The target was the sulfur reduction protein DsrE.

Target sequence: MTGYLLQHSPQDRNGFESFFESCLAGLSEDPQAWVFLRGDGVYQGLREQTMEDPGFTVPVKGGWNALLARGVKVYINERCARLRGLVPFELFLPEAKMVQVDTLARLSLQSGKVVVF

Starting binder: MAFVLSSGSSSRRRRYGRLSGGDLEDEAKAKRRFIAALFRLGKKIKRKRKKKDKKSKEELADLRKKFSILFSLLVEEFGLTSEEWKQIRKFLR

Computed backbone of the complex, before any changes:
């Protein structure tokens, strides 16, 4: 099982795309994955996102749909969301689980590899 | 004893980060679980560093990376008391 820790906003030029490509590649070797959003990475979990730029990057909404269809588990740090005023939590992907940071520690113990973005 | 207070008293503190006693207890539990996970990783690291085969060395590198990630987050999210620093430092050296 491979874990992915996302800590940067979607405005980081390759933040989501680099993660998305890495996660898809990892799923071909190990079909179990989780993603944990914390810090500014919580912005990547908002359900109302629009990629308005043309063609060269994976749109965040479409990318999440592809990963979720492959059974990727998504976790969002509740405290990081609250500190940024991102309430109510229905603002986030309905498939995401709002959790405390100790969930990341538990998931990391259960995983062979954790990749940070 | 069956008297229940009405709903009017609950809304003020939630939206702006003011913590209740329950929220403070939940954070303390989260910190304790986080530290326990670091100790488990530290013990795994100490056991794995004695083995010399290729698989064990790769697993050791992954364990050390996870320990570093979680340790940095523990400090950032919760901070450490002097006693907690003393106990965790053993696994850094």

All structures and binding effects here are model predictions, and experiments might show something different.

The first variant was R15Y/D26T/I69F/L73N. In the binder, loop residue R15 had no stable contact, D26 on helix 1 grazed the target's Q100, and on helix 2, I69 lay against V114 and V116 and L73 against R38. The combination was predicted to destabilize the complex severely. F69 added L5 and L104, and N73 hydrogen-bonded to R38, but the binder shifted and its A37 left the target's A105 and L109. The bulky ring may have levered helix 1 away, though no substitution was tested alone.

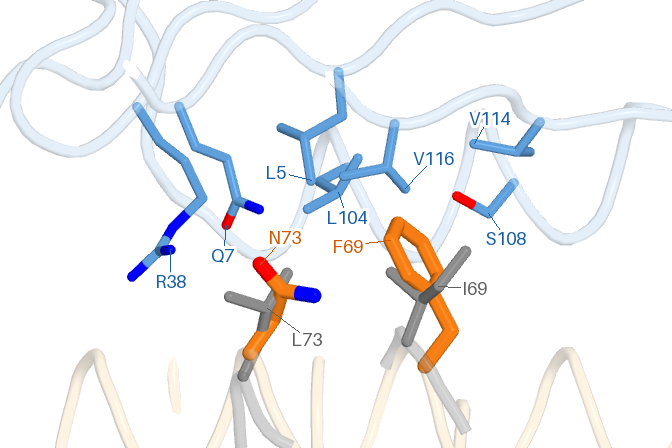
I69F/L73N near target L5, R38, L104, V114 and V116, with old side chains gray, new ones orange and target residues blue. Only one of the repeated predictions is pictured each time, with dashes for its possible hydrogen bonds; the text follows the consensus of the predictions, so the two can differ.

R15N/L73M changed the same free arginine and the leucine against target R38. It too was predicted to destabilize the complex. N15 touched nothing steadily, while M73 kept R38 and reached L104 as the binder moved. The contacts offered no clear explanation.

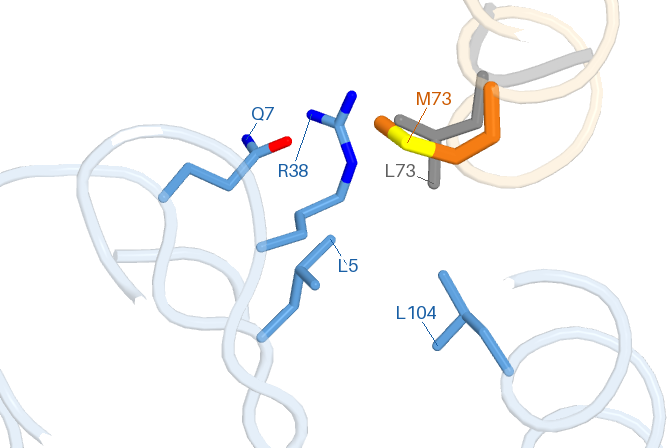
L73M beside target R38 and L104.

R33M/L41E replaced two helix 1 residues, one salt-bridged to target D102 and one resting on L109. The predicted effect was destabilizing. Both new residues kept their neighbors, but the bridge was gone and a carboxylate now faced a leucine, probably a poor exchange for hydrophobic contact.

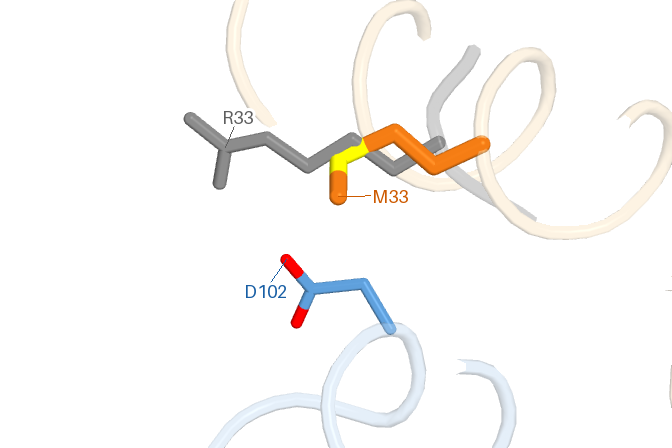
R33M beside target D102.

R33E/L70N altered that same partner of D102 and a helix 2 leucine lying on target A105 and S108. Strong destabilization was predicted, and the binder could not be placed reliably. Repulsion from D102 and an amide on a largely nonpolar patch were both plausible causes.

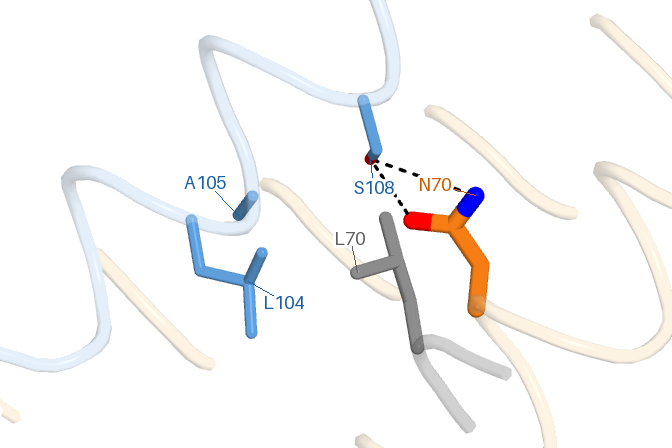
L70N with target L104, A105 and S108.

In M1S/D26R, the methionine had no lasting contact and the aspartate only brushed target Q100. This pair was predicted to stabilize the complex and became the incumbent. The binder resettled with R26 salt-bridged to target E78, lying against Q100 and bonding to it through a backbone hydrogen bond. S1 stayed free, so the charge reversal was the likelier cause, despite the nearby positive charge of target R82.

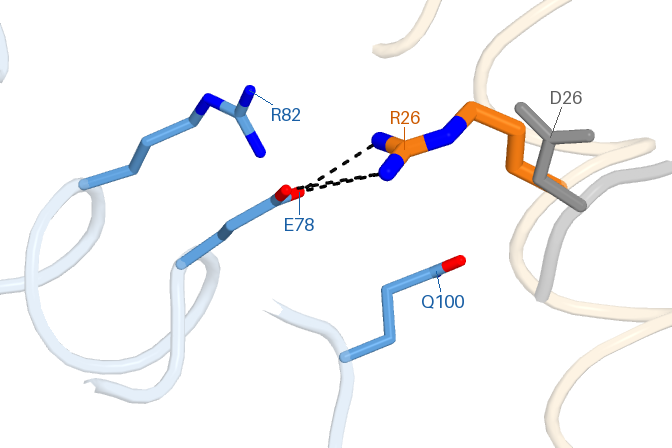
D26R among target E78, R82 and Q100.

A30N/I88F changed an alanine tucked against target Q100 and D102, and a helix 3 residue outside the interface. The model predicted a less stable complex. N30 kept only D102, F88 made no contact, and binder R26 lost its salt bridge, suggesting little spare room at position 30.

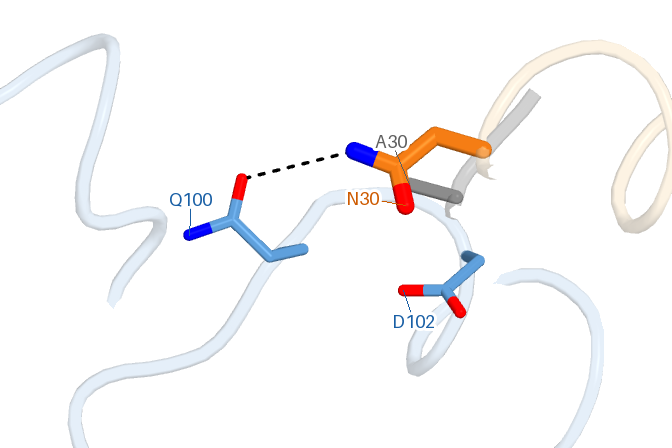
A30N beside target Q100 and D102.

K65N/L73V involved a helix 2 lysine that skimmed target V114 and the leucine on R38. Stabilization was predicted, making this the new incumbent. N65 hydrogen-bonded to the V114 backbone, and V73 touched both R38 and L104. A short amide may suit the exposed backbone of that strand, and a compact hydrophobe the neighboring surface, but their contributions were not separated.

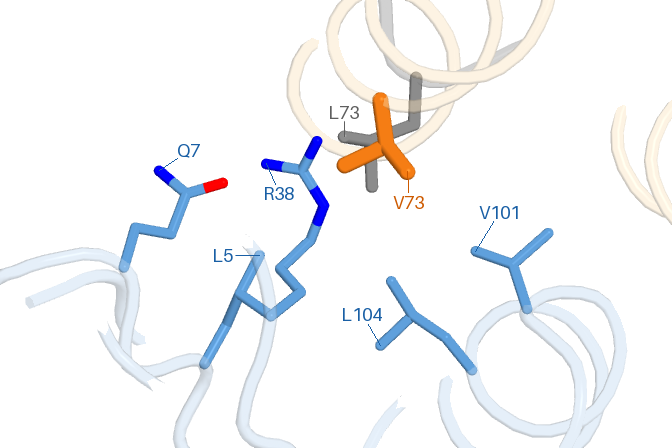
L73V with target R38, V101 and L104.

R15E/L41I changed the free loop arginine and the leucine on target L109. Predicted stability was essentially unchanged, and the incumbent stayed. E15 found no partner and I41 still met L109, as one might expect of a swap between similar hydrophobes.

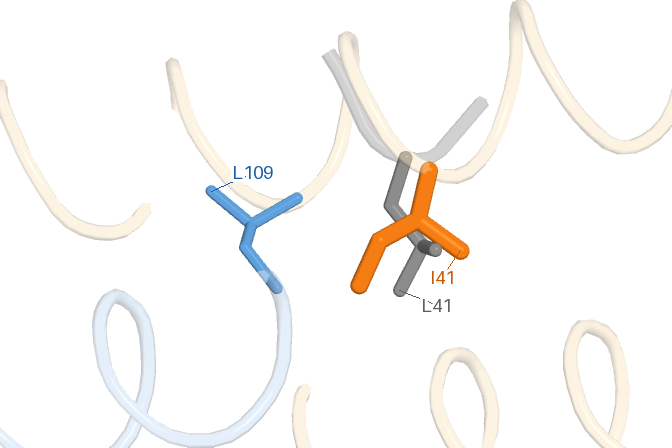
L41I against target L109.

F34A/L70I/V73M/E77N reworked the center of the interface. Binder F34 had touched V101 and A105; L70 had touched L104, A105 and S108; V73 had met R38 and L104; and E77 had salt-bridged to R38 and R79. The prediction was neither stabilizing nor destabilizing. In a shifted pose, A34 and I70 covered less, while M73 spread onto target F36, N77 and V101. The binder's new N77 traded the bridges for hydrogen bonds to target N77 and R79. Gains and losses seemed to cancel.

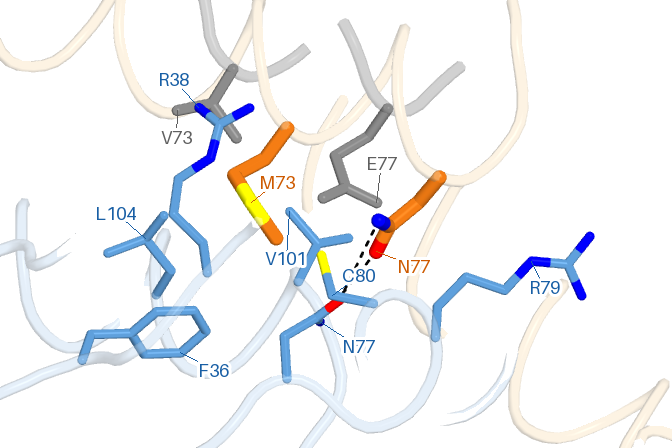
V73M/E77N among target F36, R38, N77, R79, V101 and L104.

A37I/L41I replaced two helix 1 residues on target L109, the alanine also touching A105. Little change in stability was predicted. I37 reached R106 as well and I41 held L109, but binder E27 lost its salt bridge to target R79, perhaps offsetting the extra packing.

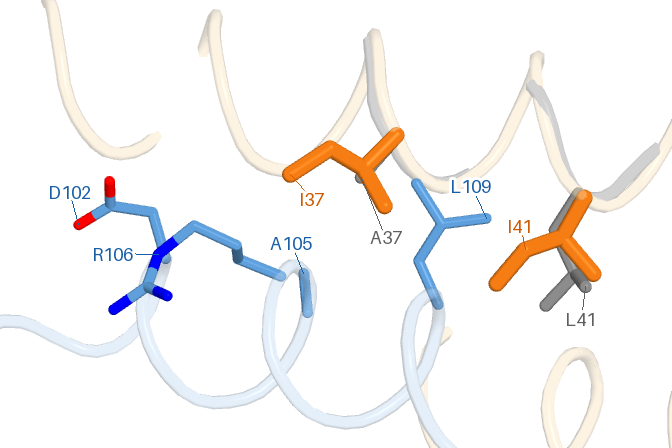
A37I/L41I along target A105, R106 and L109.

L41I/L70Y/E77N/F78Y changed the leucine on target L109, the leucine on L104, A105 and S108, the glutamate bridging R38 and R79, and a phenylalanine on V101. These were predicted to destabilize the complex greatly, leaving no dependable binding arrangement. Since L41I and E77N had appeared in neutral variants, suspicion fell on the tyrosines, especially a large polar ring crowded in at position 70.

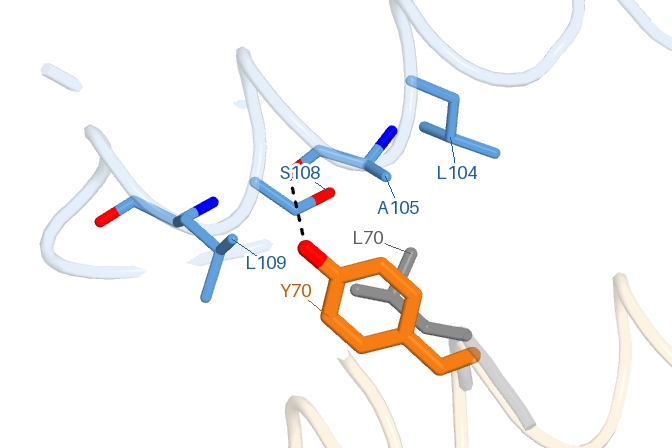
L70Y with target L104, A105, S108 and L109.

K31R/R33N/F34S/A37I lay entirely on helix 1. K31 had no regular partner, R33 bridged to target D102, F34 covered V101 and A105, and A37 touched A105 and L109. The set was predicted to stabilize the complex and took over as incumbent. N33 hydrogen-bonded to D102 and S34 to its backbone, I37 covered A105, R106 and L109, and R31 grazed V101. A37I had brought no gain alongside L41I, so the shorter polar residues may have helped it settle. The D102 salt bridge was evidently replaceable.

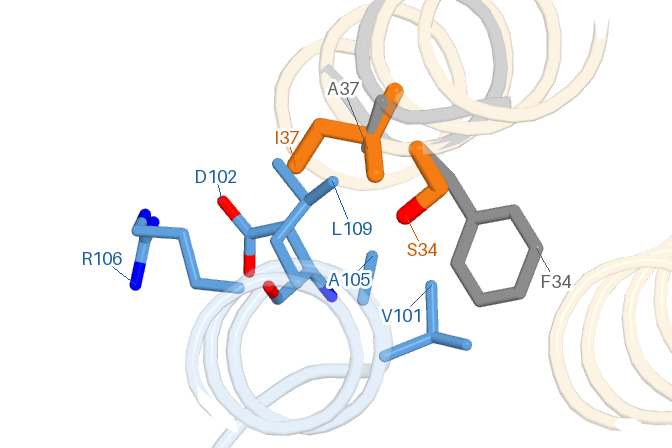
A37I/F34S facing target V101, D102, A105, R106 and L109.

A30H/V73T changed the alanine against target Q100 and D102 and the valine against R38 and L104. The complex was predicted to lose stability. Both kept their neighbors and H30 even added a hydrogen bond to D102, so the contacts did not explain the loss. Crowding at 30 or a hydroxyl beside L104 might have contributed.

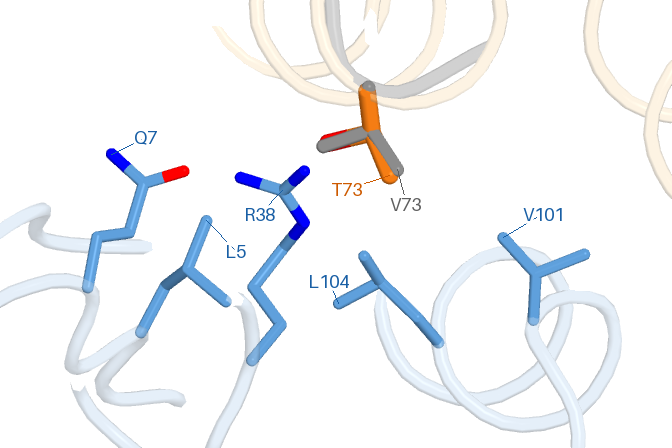
V73T beside target R38 and L104.

A30Y/F78E replaced that alanine again, along with the phenylalanine now resting on target R79 and V101. Destabilization was the predicted result. Y30 retained Q100 and D102, and the binder's new E78 bridged to R79 but left V101. As with A30N, binder R26 lost its bridge to target E78, hinting that enlarging residue 30 disturbed that end of the helix.

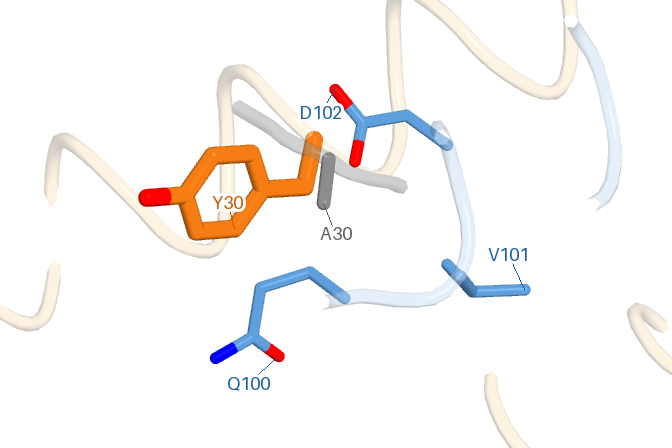
A30Y with target Q100, V101 and D102.

In R40Q/K66A/V75L/W85A, R40 had only brushed target L109, and V75 and W85 lay outside the interface. K66 had hydrogen-bonded to the S108 and S111 backbones and touched V114. The variant was predicted to leave stability about where it was. A66 kept only V114, while Q40 settled on L109 and binder L63 and L70 reached target G112 and L104. That added packing may have made up for the lysine's bonds.

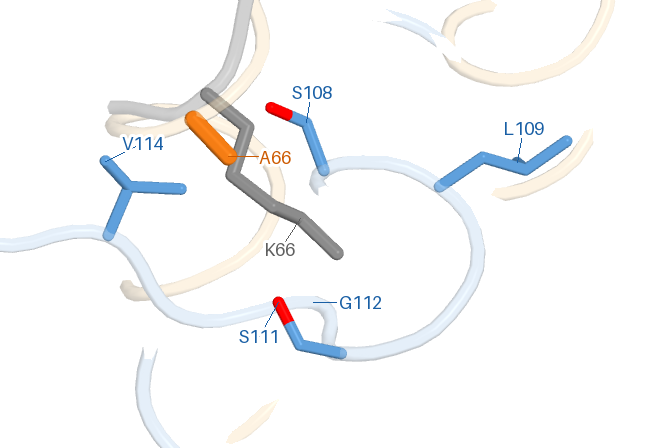
K66A near target S108, S111 and V114.

L19I/D62E altered a loop leucine on target R82 and a helix 2 aspartate salt-bridged to K113. No appreciable effect on stability was predicted. I19 stayed on R82, and the longer E62 exchanged the bridge for contact with G112 and K113 and a hydrogen bond to the V114 backbone, apparently an even trade.

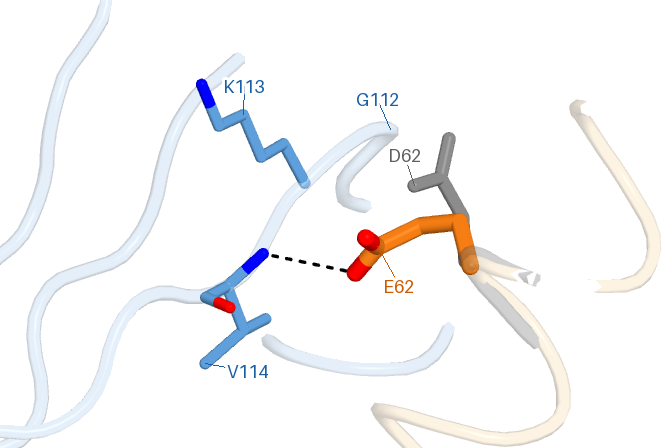
D62E beside target G112, K113 and V114.

R15Y/D62Y changed the loop arginine, by then grazing target F89, and the same partner of K113. Predicted stability again held level. Y15 had no steady contact and Y62 simply lay against K113, suggesting that this peripheral salt bridge contributed little.

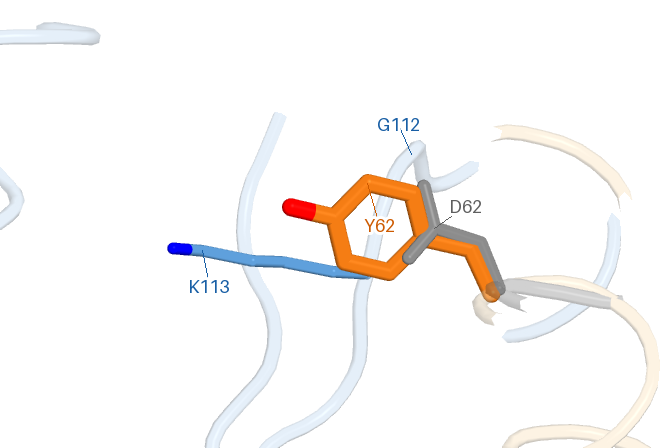
D62Y beside target G112 and K113.

The best design therefore carried M1S/D26R/K31R/R33N/F34S/A37I/K65N/L73V. It was predicted to form a far more stable complex than the starting binder, with a confidently modelled interface.

Final binder: SAFVLSSGSSSRRRRYGRLSGGDLEREAKARRNSIAILFRLGKKIKRKRKKKDKKSKEELADLRNKFSILFSVLVEEFGLTSEEWKQIRKFLR

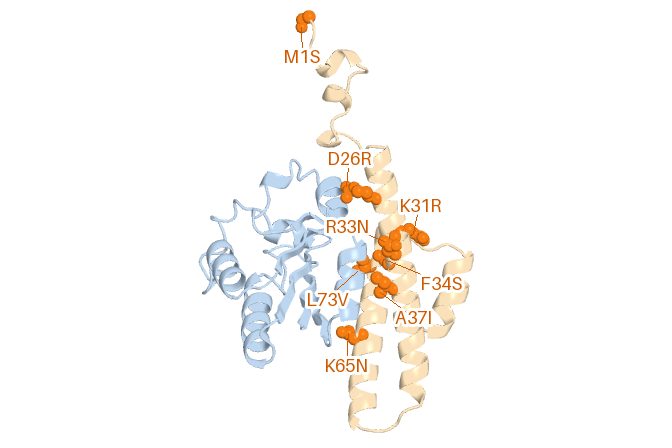
The whole final complex, with the target pale blue, the binder pale orange and side chains that differ from the start as orange spheres.

The predictions favor two binder helices lying along the target's surface from V101 to L109, though substitutions came in groups and individual preferences remain inferences. On helix 1, they favor arginine at 26 for target E78, alanine at 30, short hydrogen-bonding residues at 33 and 34 for D102, and aliphatic residues at 37 and 41 over A105 and L109. On helix 2, they favor asparagine at 65 for the V114 backbone, isoleucine at 69, leucine at 70, valine at 73 and phenylalanine at 78. Binder E27, E76 and E77 complement the basic patch of target R38, R79 and R82, while positions 15, 62 and 66 appear tolerant.

The predictions argue against enlarging residue 30, placing acids at 33, 41 or 78, adding an aromatic ring at 69 or 70, or putting polar side chains at 70 or 73. Fit seems to matter more than added contacts, since several variants gained a hydrogen bond or salt bridge and were still predicted to destabilize the complex.